Tuning a minibinder against bacterial shikimate kinase

A helix-borne tryptophan, with charged side chains nearby, was the landmark of this site on bacterial shikimate kinase, the target of a 65-residue minibinder. Every structure and every verdict on binding here came from calculation, not experiment.

Target sequence: MNVVLVGYRGTGKSAVANRIARRLNLRKISLDDAIVRTAGKSIPEIVETDGWPAFRDLEESVVQRFTDQDGLVIDCGGGVIERDANHARLKQAGPVIWLTASVTTIARRIGSDTQRPSLTGAQSFVDEIADVLQRRNPRYQSVSDFEVCTDDATAAQVADAVVTWLVEAGHVPAS

Starting binder: MSEFQRLYRQLYRAVKADDPEKAEAALEAMKELVKKGGSSDEIESVSRFEALGNFRKEDLDGSND

In silico complex, binder last:
């Protein structure tokens, strides 16, 4: 079985993916890391050299490669749902979990992670997050089987909620 | 090449050259451009570079986590 995680930056997706993989004895794969290894370039370098369309082409190939496998927790990049071609592949790979957070929570986490807490109150930064989420949230919703809000929750608590749902939905045997 | 792509290249290259004034100027131009209408990828790019602040070369080597 696979478990697929989608959601924007600042939702804690990588940490939750690691915990789910450990609990279910699955292998965690980062699609963004796989893109970097495939291209031999960092994501900013891919975009600088060849633009966003080239990055999205690489992302499609990596999505196809790992969704054809089994035994994975697939940690998707925040924009994986931008290409419609990825939607069916993600849905067919296994249950898709959408990690959400409020704009305020995302801004706070990004400000903390980059050591720029003043960004939490910067209106243009907050508006940019809200704008991207408004555009992407319908797409996240269309592919997802379960939504979990990460506001005021630890990665452990979020992983617990996801595993509980996987058991209830019949994807993981009750222990 | 789009105007966004041209500004992205200016920003990237200014960071690689340790030129914070050029990097900040390119970022401000990108912010103004996406206000007039930008894709979600373009808006996210602006958001990511705003978060970096001091524009270190190492910041260009990371993944989009």
């Amino acid at each position: 079985m696979n478990v697929v995680l989608v959601g924007y930056r600042g939702t804690g997706k990588s940490a939750v993916a690691n915990r789910i993989a450990r609990r279910l004895n699955l292998r965690k794969i980062s699609l963004d890391d796989a893109i970097v290894r495939t291209a031999g370039k960092s994501i900013p370098e891919i975009v600088e050299t060849d633009g966003w369309p080239a990055f999205r082409d690489l992302e499609e190939s990596v999505v196809q490669r790992f969704t054809d496998q089994d035994g994975l927790v697939i940690d998707c990049g925040g924009g994986v749902i931008e290409r419609d071609a990825n939607h069916a592949r993600l849905k067919q790979a296994g249950p898709v979990i959408w990690l959400t957070a409020s704009v305020t929570t995302i801004a706070r986490r990004i400000g903390s992670d980059t050591q720029r807490p003043s960004l939490t109150g910067a209106q243009s930064f907050v508006d940019e997050i809200a704008d991207v989420l408004q555009r992407r949230n319908p797409r996240y919703q269309s592919v997802s089987d379960f939504e979990v809000c990460t506001d005021d929750a630890t990665a452990a608590q979020v992983a617990d909620a996801v595993v509980t749902w996987l058991v209830e939905a019949g994807h993981v045997p009750a222990s | 090449m789009s105007e966004f792509q041209r500004l992205y290249r200016q920003l990237y290259r200014a960071v690689k050259a340790d030129d914070p004034e050029k990097a900040e100027a390119a970022l401000e131009a990108m912010k103004e451009l996406v206000k007039k209408g930008g894709s979600s990828d373009e808006i996210e790019s602006v958001s990511r570079f705003e978060a970096l602040g001091n524009f270190r070369k190492e910041d260009l080597d990371g993944s989009n986590d």

Initially, the binder's first helix lay against target Pro44 to Thr49, while its third ran past target Trp52, Arg56, Glu128 and Arg136. Each mutant was built from and compared with the best design so far, called the working design.

The first mutant, with methionine in place of Phe4 and valine in place of Leu60, underperformed in silico. Met4, in the first helix, rested on target Trp52, which phenylalanine had only grazed. Val60, in the fourth, kept a backbone hydrogen bond to target Ser42 and added contact with Pro44. These gains did not explain the decline.

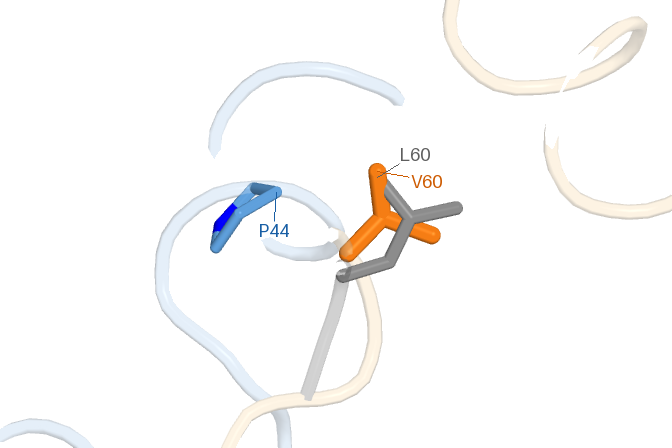
Valine in place of Leu60 near target Pro44, with the old side chain gray, the new one orange and target residues blue. Throughout, dashed lines are the polar contacts of just the one model drawn; only those that persist from model to model count as bonds in the text.

Asparagine in place of Asp41, tryptophan in place of Ser47, histidine in place of Leu52 and phenylalanine in place of Leu60 were strongly disfavored by the calculation. No reliable binding arrangement emerged. Neutralizing Asp41 would remove the third helix's salt bridges to target Arg56 and Arg136, and tryptophan may have been too bulky for serine's spot.

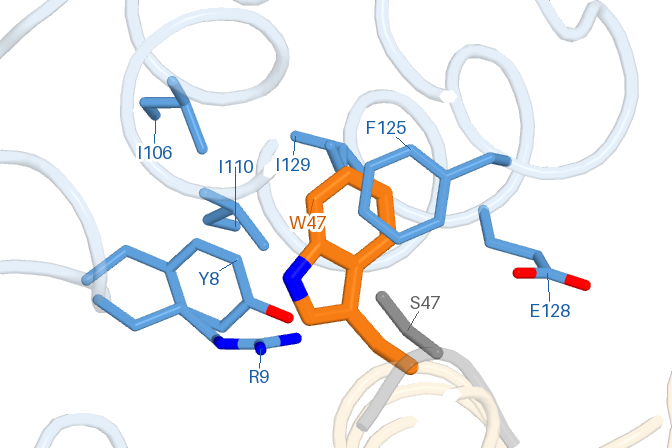
Tryptophan in place of Ser47, overlaid on the earlier pose, near target Arg9, Phe125 and Ile129.

With glutamine in place of Ile43, glutamate in place of Arg48, glutamine in place of Gly53 and lysine in place of Asn64, the modelled interaction got much weaker. The binder could not be placed with confidence. Ile43 had leaned on target Glu128 and Val132, where a polar amide might fit less well.

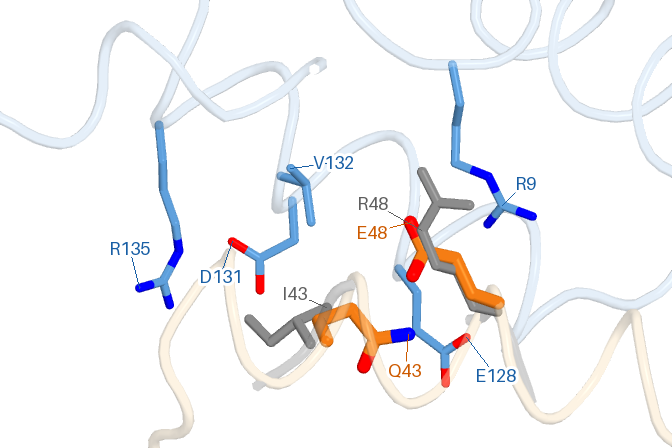
Glutamine in place of Ile43 and glutamate in place of Arg48, overlaid on the earlier pose, near target Arg9, Glu128 and Val132.

Leucine in place of Ile43 and valine in place of Ser47 were computed to be favorable, and this mutant became the working design. In the third helix, Leu43 kept isoleucine's partners and also reached target Asp131. Val47 traded serine's hydrogen bond to target Arg9 for packing against target Phe125, Glu128 and Ile129. Covering that largely nonpolar patch plausibly outweighed losses elsewhere, including binder Glu44's salt bridge to target Arg136.

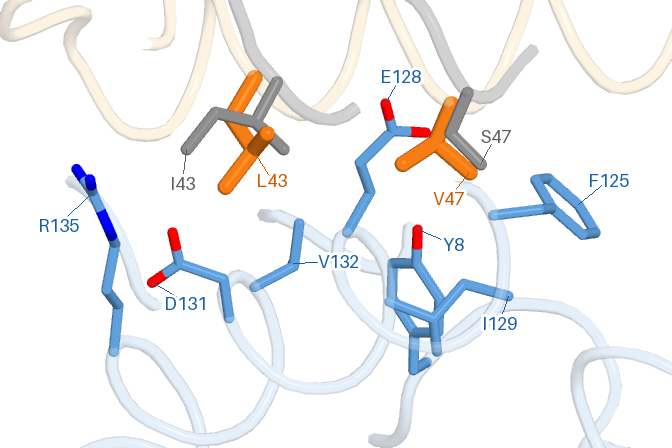
Valine in place of Ser47 and leucine in place of Ile43, near target Phe125, Ile129 and Val132.

A mutant with glutamine in place of Glu44, phenylalanine in place of Arg48, proline in place of Gly53 and asparagine in place of Asp65 outperformed the working design in silico, and all four replacements were carried forward. The terminal Asp65 had lacked a stable partner. Asn65 hydrogen-bonded to target Asp32, Arg56, Glu59, Gly79 and Arg136, some through backbone atoms, and nestled against target Phe55 and Gly77. A neutral amide probably suited the acids there better than another carboxylate.

Phe48 removed a positive charge beside target Arg9 and met target Pro44. Pro53, in a loop, settled on target Thr114, and Gln44 preserved the hydrogen bond to target Tyr8. No single replacement could be given the credit.

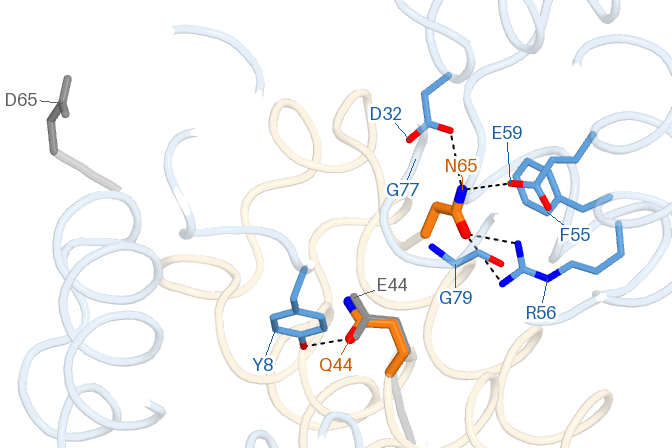
Asparagine in place of Asp65 and glutamine in place of Glu44, with the old binder overlaid on the new pose, near target Tyr8, Asp32, Arg56 and Glu59.

Proline in place of Tyr8 and glutamate in place of Asp41 were computed to be highly unfavorable, with no dependable pose. Binder Tyr8 had covered target Pro44, Val47 and Glu48. Proline would sacrifice that ring and could distort the first helix, while the longer acid might misalign the salt bridges.

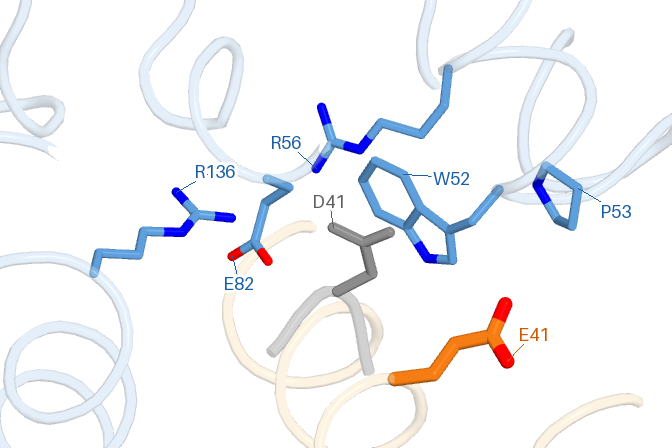
Glutamate in place of Asp41, near target Trp52, Arg56 and Arg136.

The calculation heavily disfavored methionine in place of Tyr8, tyrosine in place of Arg9, arginine in place of Val47 and tyrosine in place of Gly62. The binder's position was uncertain. Its Tyr8 and Arg9 had hydrogen-bonded to the target backbone, and Arg47 would bring charge onto the nonpolar patch, so several causes were possible.

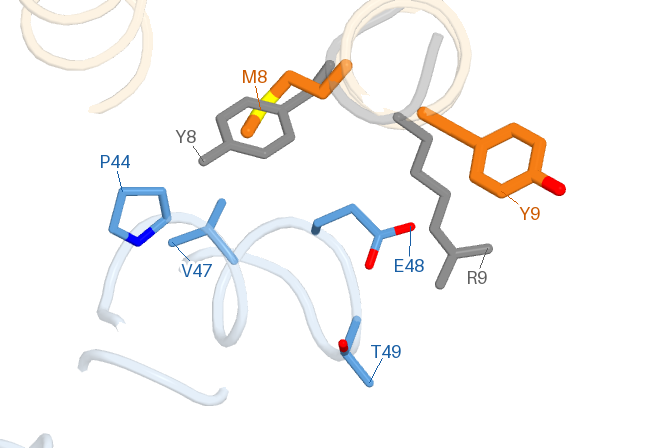
Methionine in place of Tyr8 and tyrosine in place of Arg9, overlaid on the earlier pose, near target Pro44, Val47 and Glu48.

Leucine in place of Phe4 and phenylalanine in place of Ser63 made the modelled interaction much weaker. Leu4 found no lasting contact. Phe63 lay against target Ile43 and Trp52 but gave up serine's hydrogen bond to target Asp32. Binder Asn64 and Asn65 also lost packing, suggesting that the ring unseated the tail.

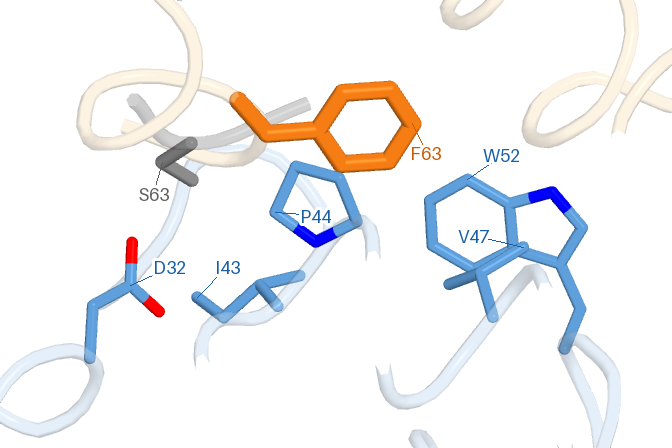
Phenylalanine in place of Ser63, near target Asp32, Ile43 and Trp52.

Isoleucine in place of both Arg13 and Leu43 underperformed badly in silico, yielding no trustworthy complex. The starting binder had accommodated Ile43, so suspicion fell more on the removal of Arg13's salt bridge to target Glu48, although that replacement was never tested alone.

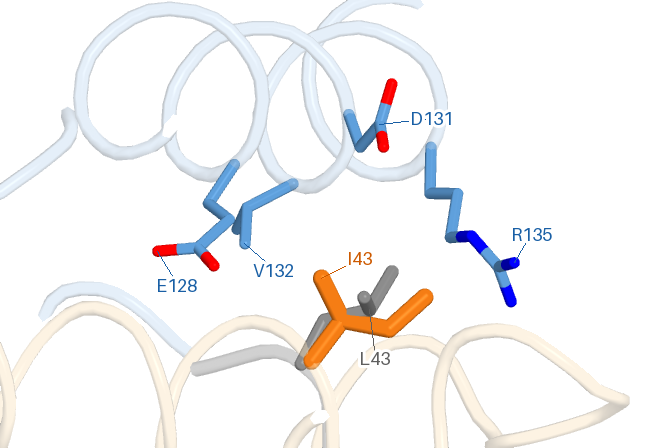
Isoleucine in place of Leu43, overlaid on the earlier pose, near target Asp131, Val132 and Arg135.

Leucine in place of Asp41 with tyrosine in place of Val46 was computed to be very unfavorable, and the pose was unresolved. Leucine could not pair with the target's arginines as aspartate had. Val46 had only brushed target Glu128, leaving the effect of a ring there unclear.

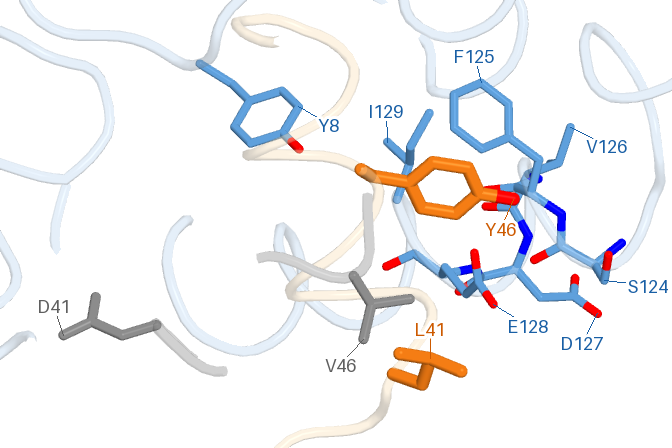
Leucine in place of Asp41 and tyrosine in place of Val46, overlaid on the earlier pose, with target Tyr8, Phe125 and Glu128.

The modelled interaction weakened sharply with threonine in place of Asp41 and tyrosine in place of Phe55. Thr41 made no salt bridges and merely skimmed target Glu82 and Arg136, while binder Tyr55, in a loop, had no consistent partner. The binder shifted, losing Gln44's hydrogen bond to target Tyr8, perhaps because polarity could not substitute for charge at position 41.

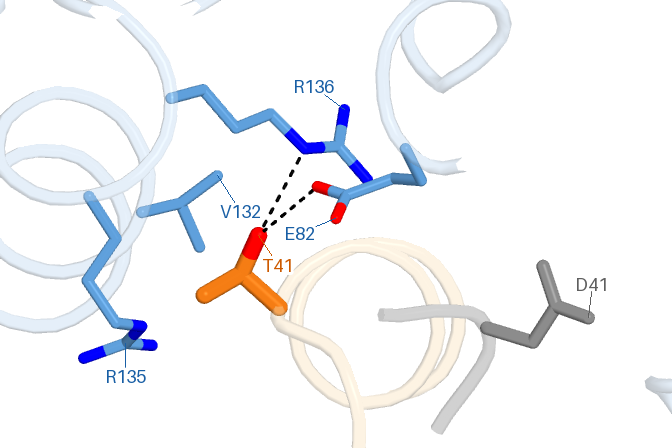
Threonine in place of Asp41, with the old binder overlaid on the new pose, near target Glu82 and Arg136.

Threonine in place of Gln44, alanine in place of Val47, aspartate in place of Glu50 and aspartate in place of Asn65 were disfavored by the calculation. Thr44 hydrogen-bonded to target Arg136 instead of target Tyr8, Ala47 scarcely reached the nonpolar patch, and Asp50 kept the backbone bond to target Arg116. Asp65 lost the amide's hydrogen-bond network and sat near target Asp32, probably repelled by it.

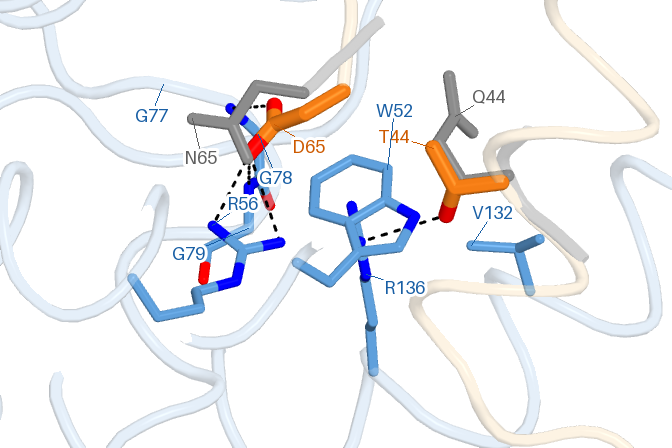
Aspartate in place of Asn65 and threonine in place of Gln44, near target Arg56, Gly78 and Arg136.

A mutant carrying isoleucine in place of Phe4 and glutamate in place of Asp41 greatly underperformed in silico. Neither new residue held a steady contact, and the binder slid, losing hydrogen bonds to target Glu82 and Arg135. Since glutamate retained the charge, side-chain length seemed to matter too, though Ile4 may have contributed.

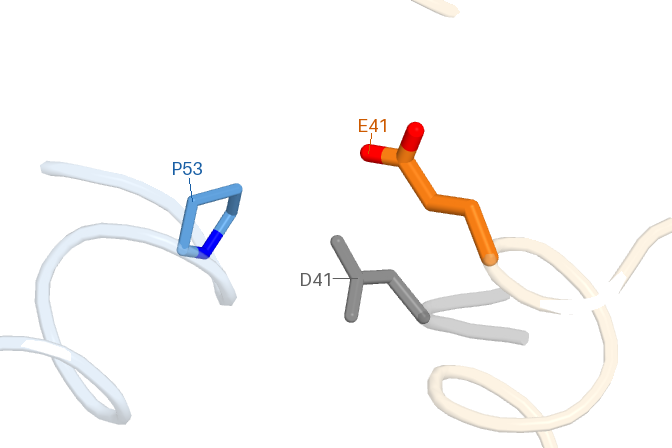
Glutamate in place of Asp41, with the old binder overlaid on the new pose, near target Pro53.

Phenylalanine in place of Tyr8, tyrosine in place of Arg9, isoleucine in place of Asp41 and serine in place of Pro53 were computed to be strongly unfavorable. No convincing arrangement was found. The binder had shed Tyr8's hydroxyl, Arg9's guanidinium and Asp41's carboxylate together, probably undermining both contacting helices.

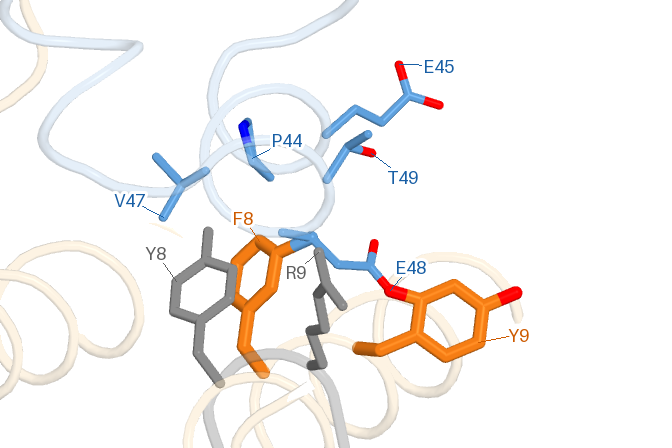
Phenylalanine in place of Tyr8 and tyrosine in place of Arg9, near target Pro44, Glu48 and Thr49.

With arginine in place of Tyr12 and lysine in place of Phe55, the modelled interaction became far weaker. Arg12 formed a salt bridge to target Glu48, as did binder Lys16, but Arg13 lost its own, and tyrosine's contact with target Glu45 disappeared. Lys55 brought positive charge near target Arg116. The new ion pairs apparently did not cover those costs.

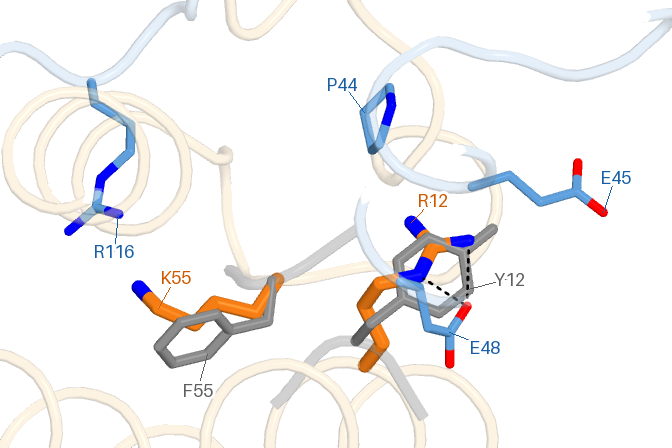
Arginine in place of Tyr12 and lysine in place of Phe55, near target Glu45, Glu48 and Arg116.

Leucine in place of Asp41 and aspartate in place of Asn54 were heavily disfavored by the calculation, which gave no secure placement. Loop residue Asn54 had hardly engaged target Arg116, making the loss of Asp41's salt bridges the likelier cause.

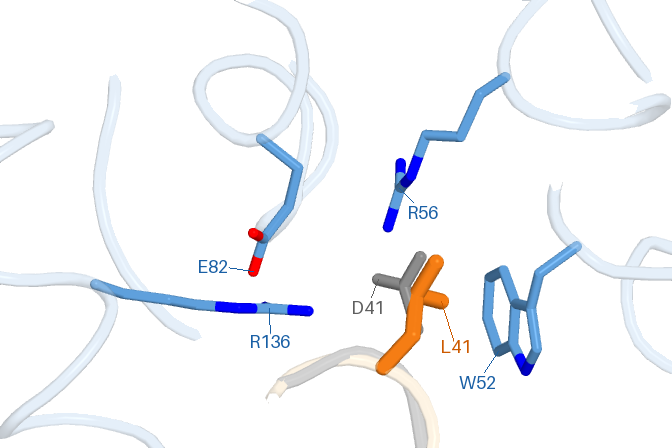
Leucine in place of Asp41, overlaid on the earlier pose, near target Trp52, Arg56 and Arg136.

Isoleucine in place of Tyr8 with arginine in place of Glu50 underperformed by a wide margin in silico. Arg50 turned a like-charge pairing with target Glu128 into a salt bridge and reached target Leu119. However, Ile8 lost both the hydrogen bond and the packing with target Pro44, and binder Ser63 let go of target Asp32. Those losses may have masked any benefit.

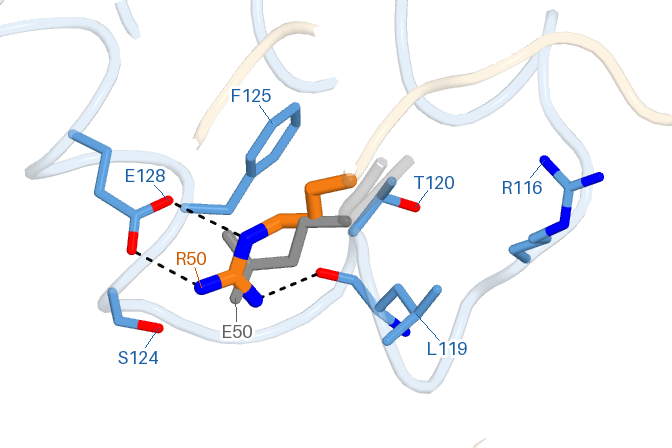
Arginine in place of Glu50, near target Leu119, Phe125 and Glu128.

Alanine in place of Leu43, leucine in place of Gln44, glycine in place of Phe55 and asparagine in place of Gly62 were computed to be very unfavorable. The binder adopted a different pose, with Ala43 on target Trp52, Leu44 away from target Tyr8 and neither new loop residue engaged. Less bulk at 43 and no amide at 44 may have loosened the third helix's hold.

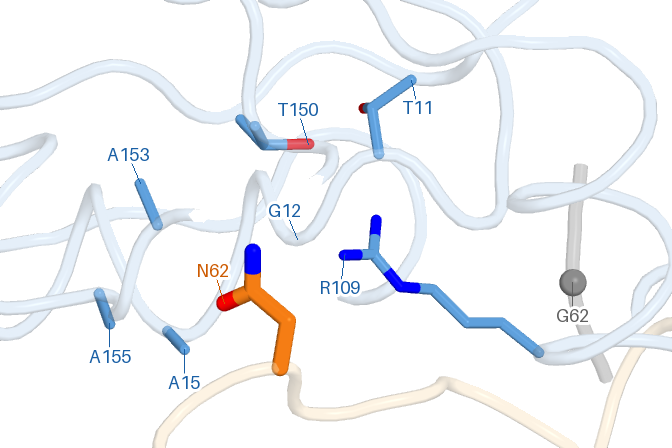
Asparagine in place of Gly62, with the old binder overlaid on the new pose, near target Thr11, Arg109 and Thr150.

The modelled interaction got much weaker with aspartate in place of Arg13, methionine in place of Gly38, arginine in place of Phe48 and aspartate in place of Leu52. No pose could be trusted. In the previous arrangement, Asp13 would face target Glu48 and Arg48 could again approach target Arg9, both likely repulsive pairings.

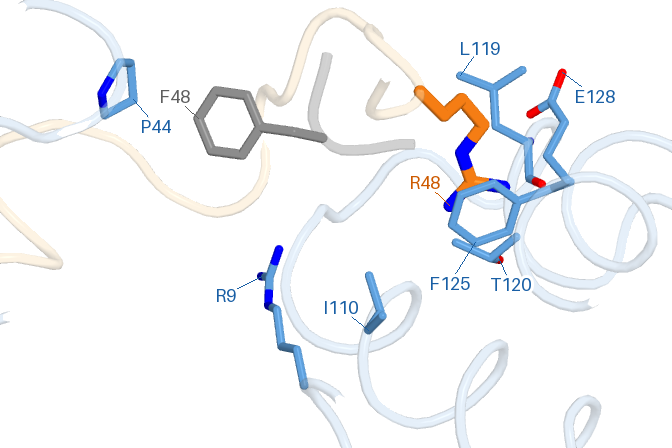
Arginine in place of Phe48, overlaid on the earlier pose, near target Arg9, Pro44 and Phe125.

The best design overall was therefore the fifth mutant, carrying Leu43, Gln44, Val47, Phe48, Pro53 and Asn65. It outperformed the starting binder in silico, with a confidently predicted interface.

Final binder: MSEFQRLYRQLYRAVKADDPEKAEAALEAMKELVKKGGSSDELQSVVFFEALPNFRKEDLDGSNN

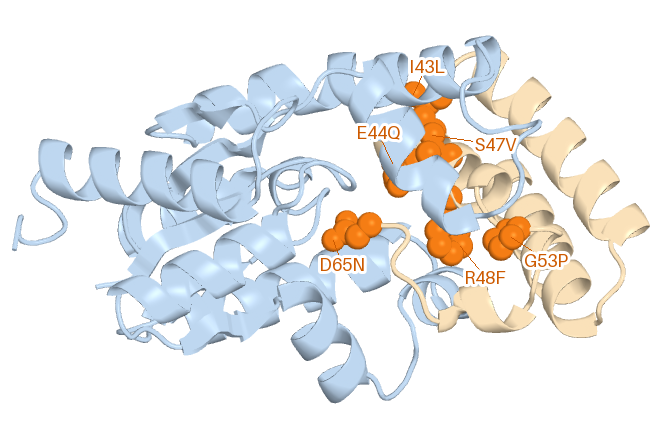
The whole final complex, with the target pale blue, the binder pale orange and side chains that differ from the start as orange spheres.

For this target, the predictions favored a short acid at binder position 41, paired with target Arg56 and Arg136. Every mutant that changed it fared far worse, although each carried other replacements. Along the same helix they favored moderate aliphatic side chains at 43 and 47, an amide at 44 and an uncharged aromatic at 48. In the first helix they favored keeping tyrosines at 8 and 12 and arginines at 9 and 13, facing target Pro44 to Thr49. The preferred design also had proline at 53 and a neutral, polar Ser63-Asn64-Asn65 tail.

The calculations argued against mutants with bulk at 63, a tiny, very large or charged residue at 47, or new like charges beside target Asp32, Glu48 or Arg116. They also disfavored designs that gained salt bridges while surrendering the first helix's tyrosine contacts.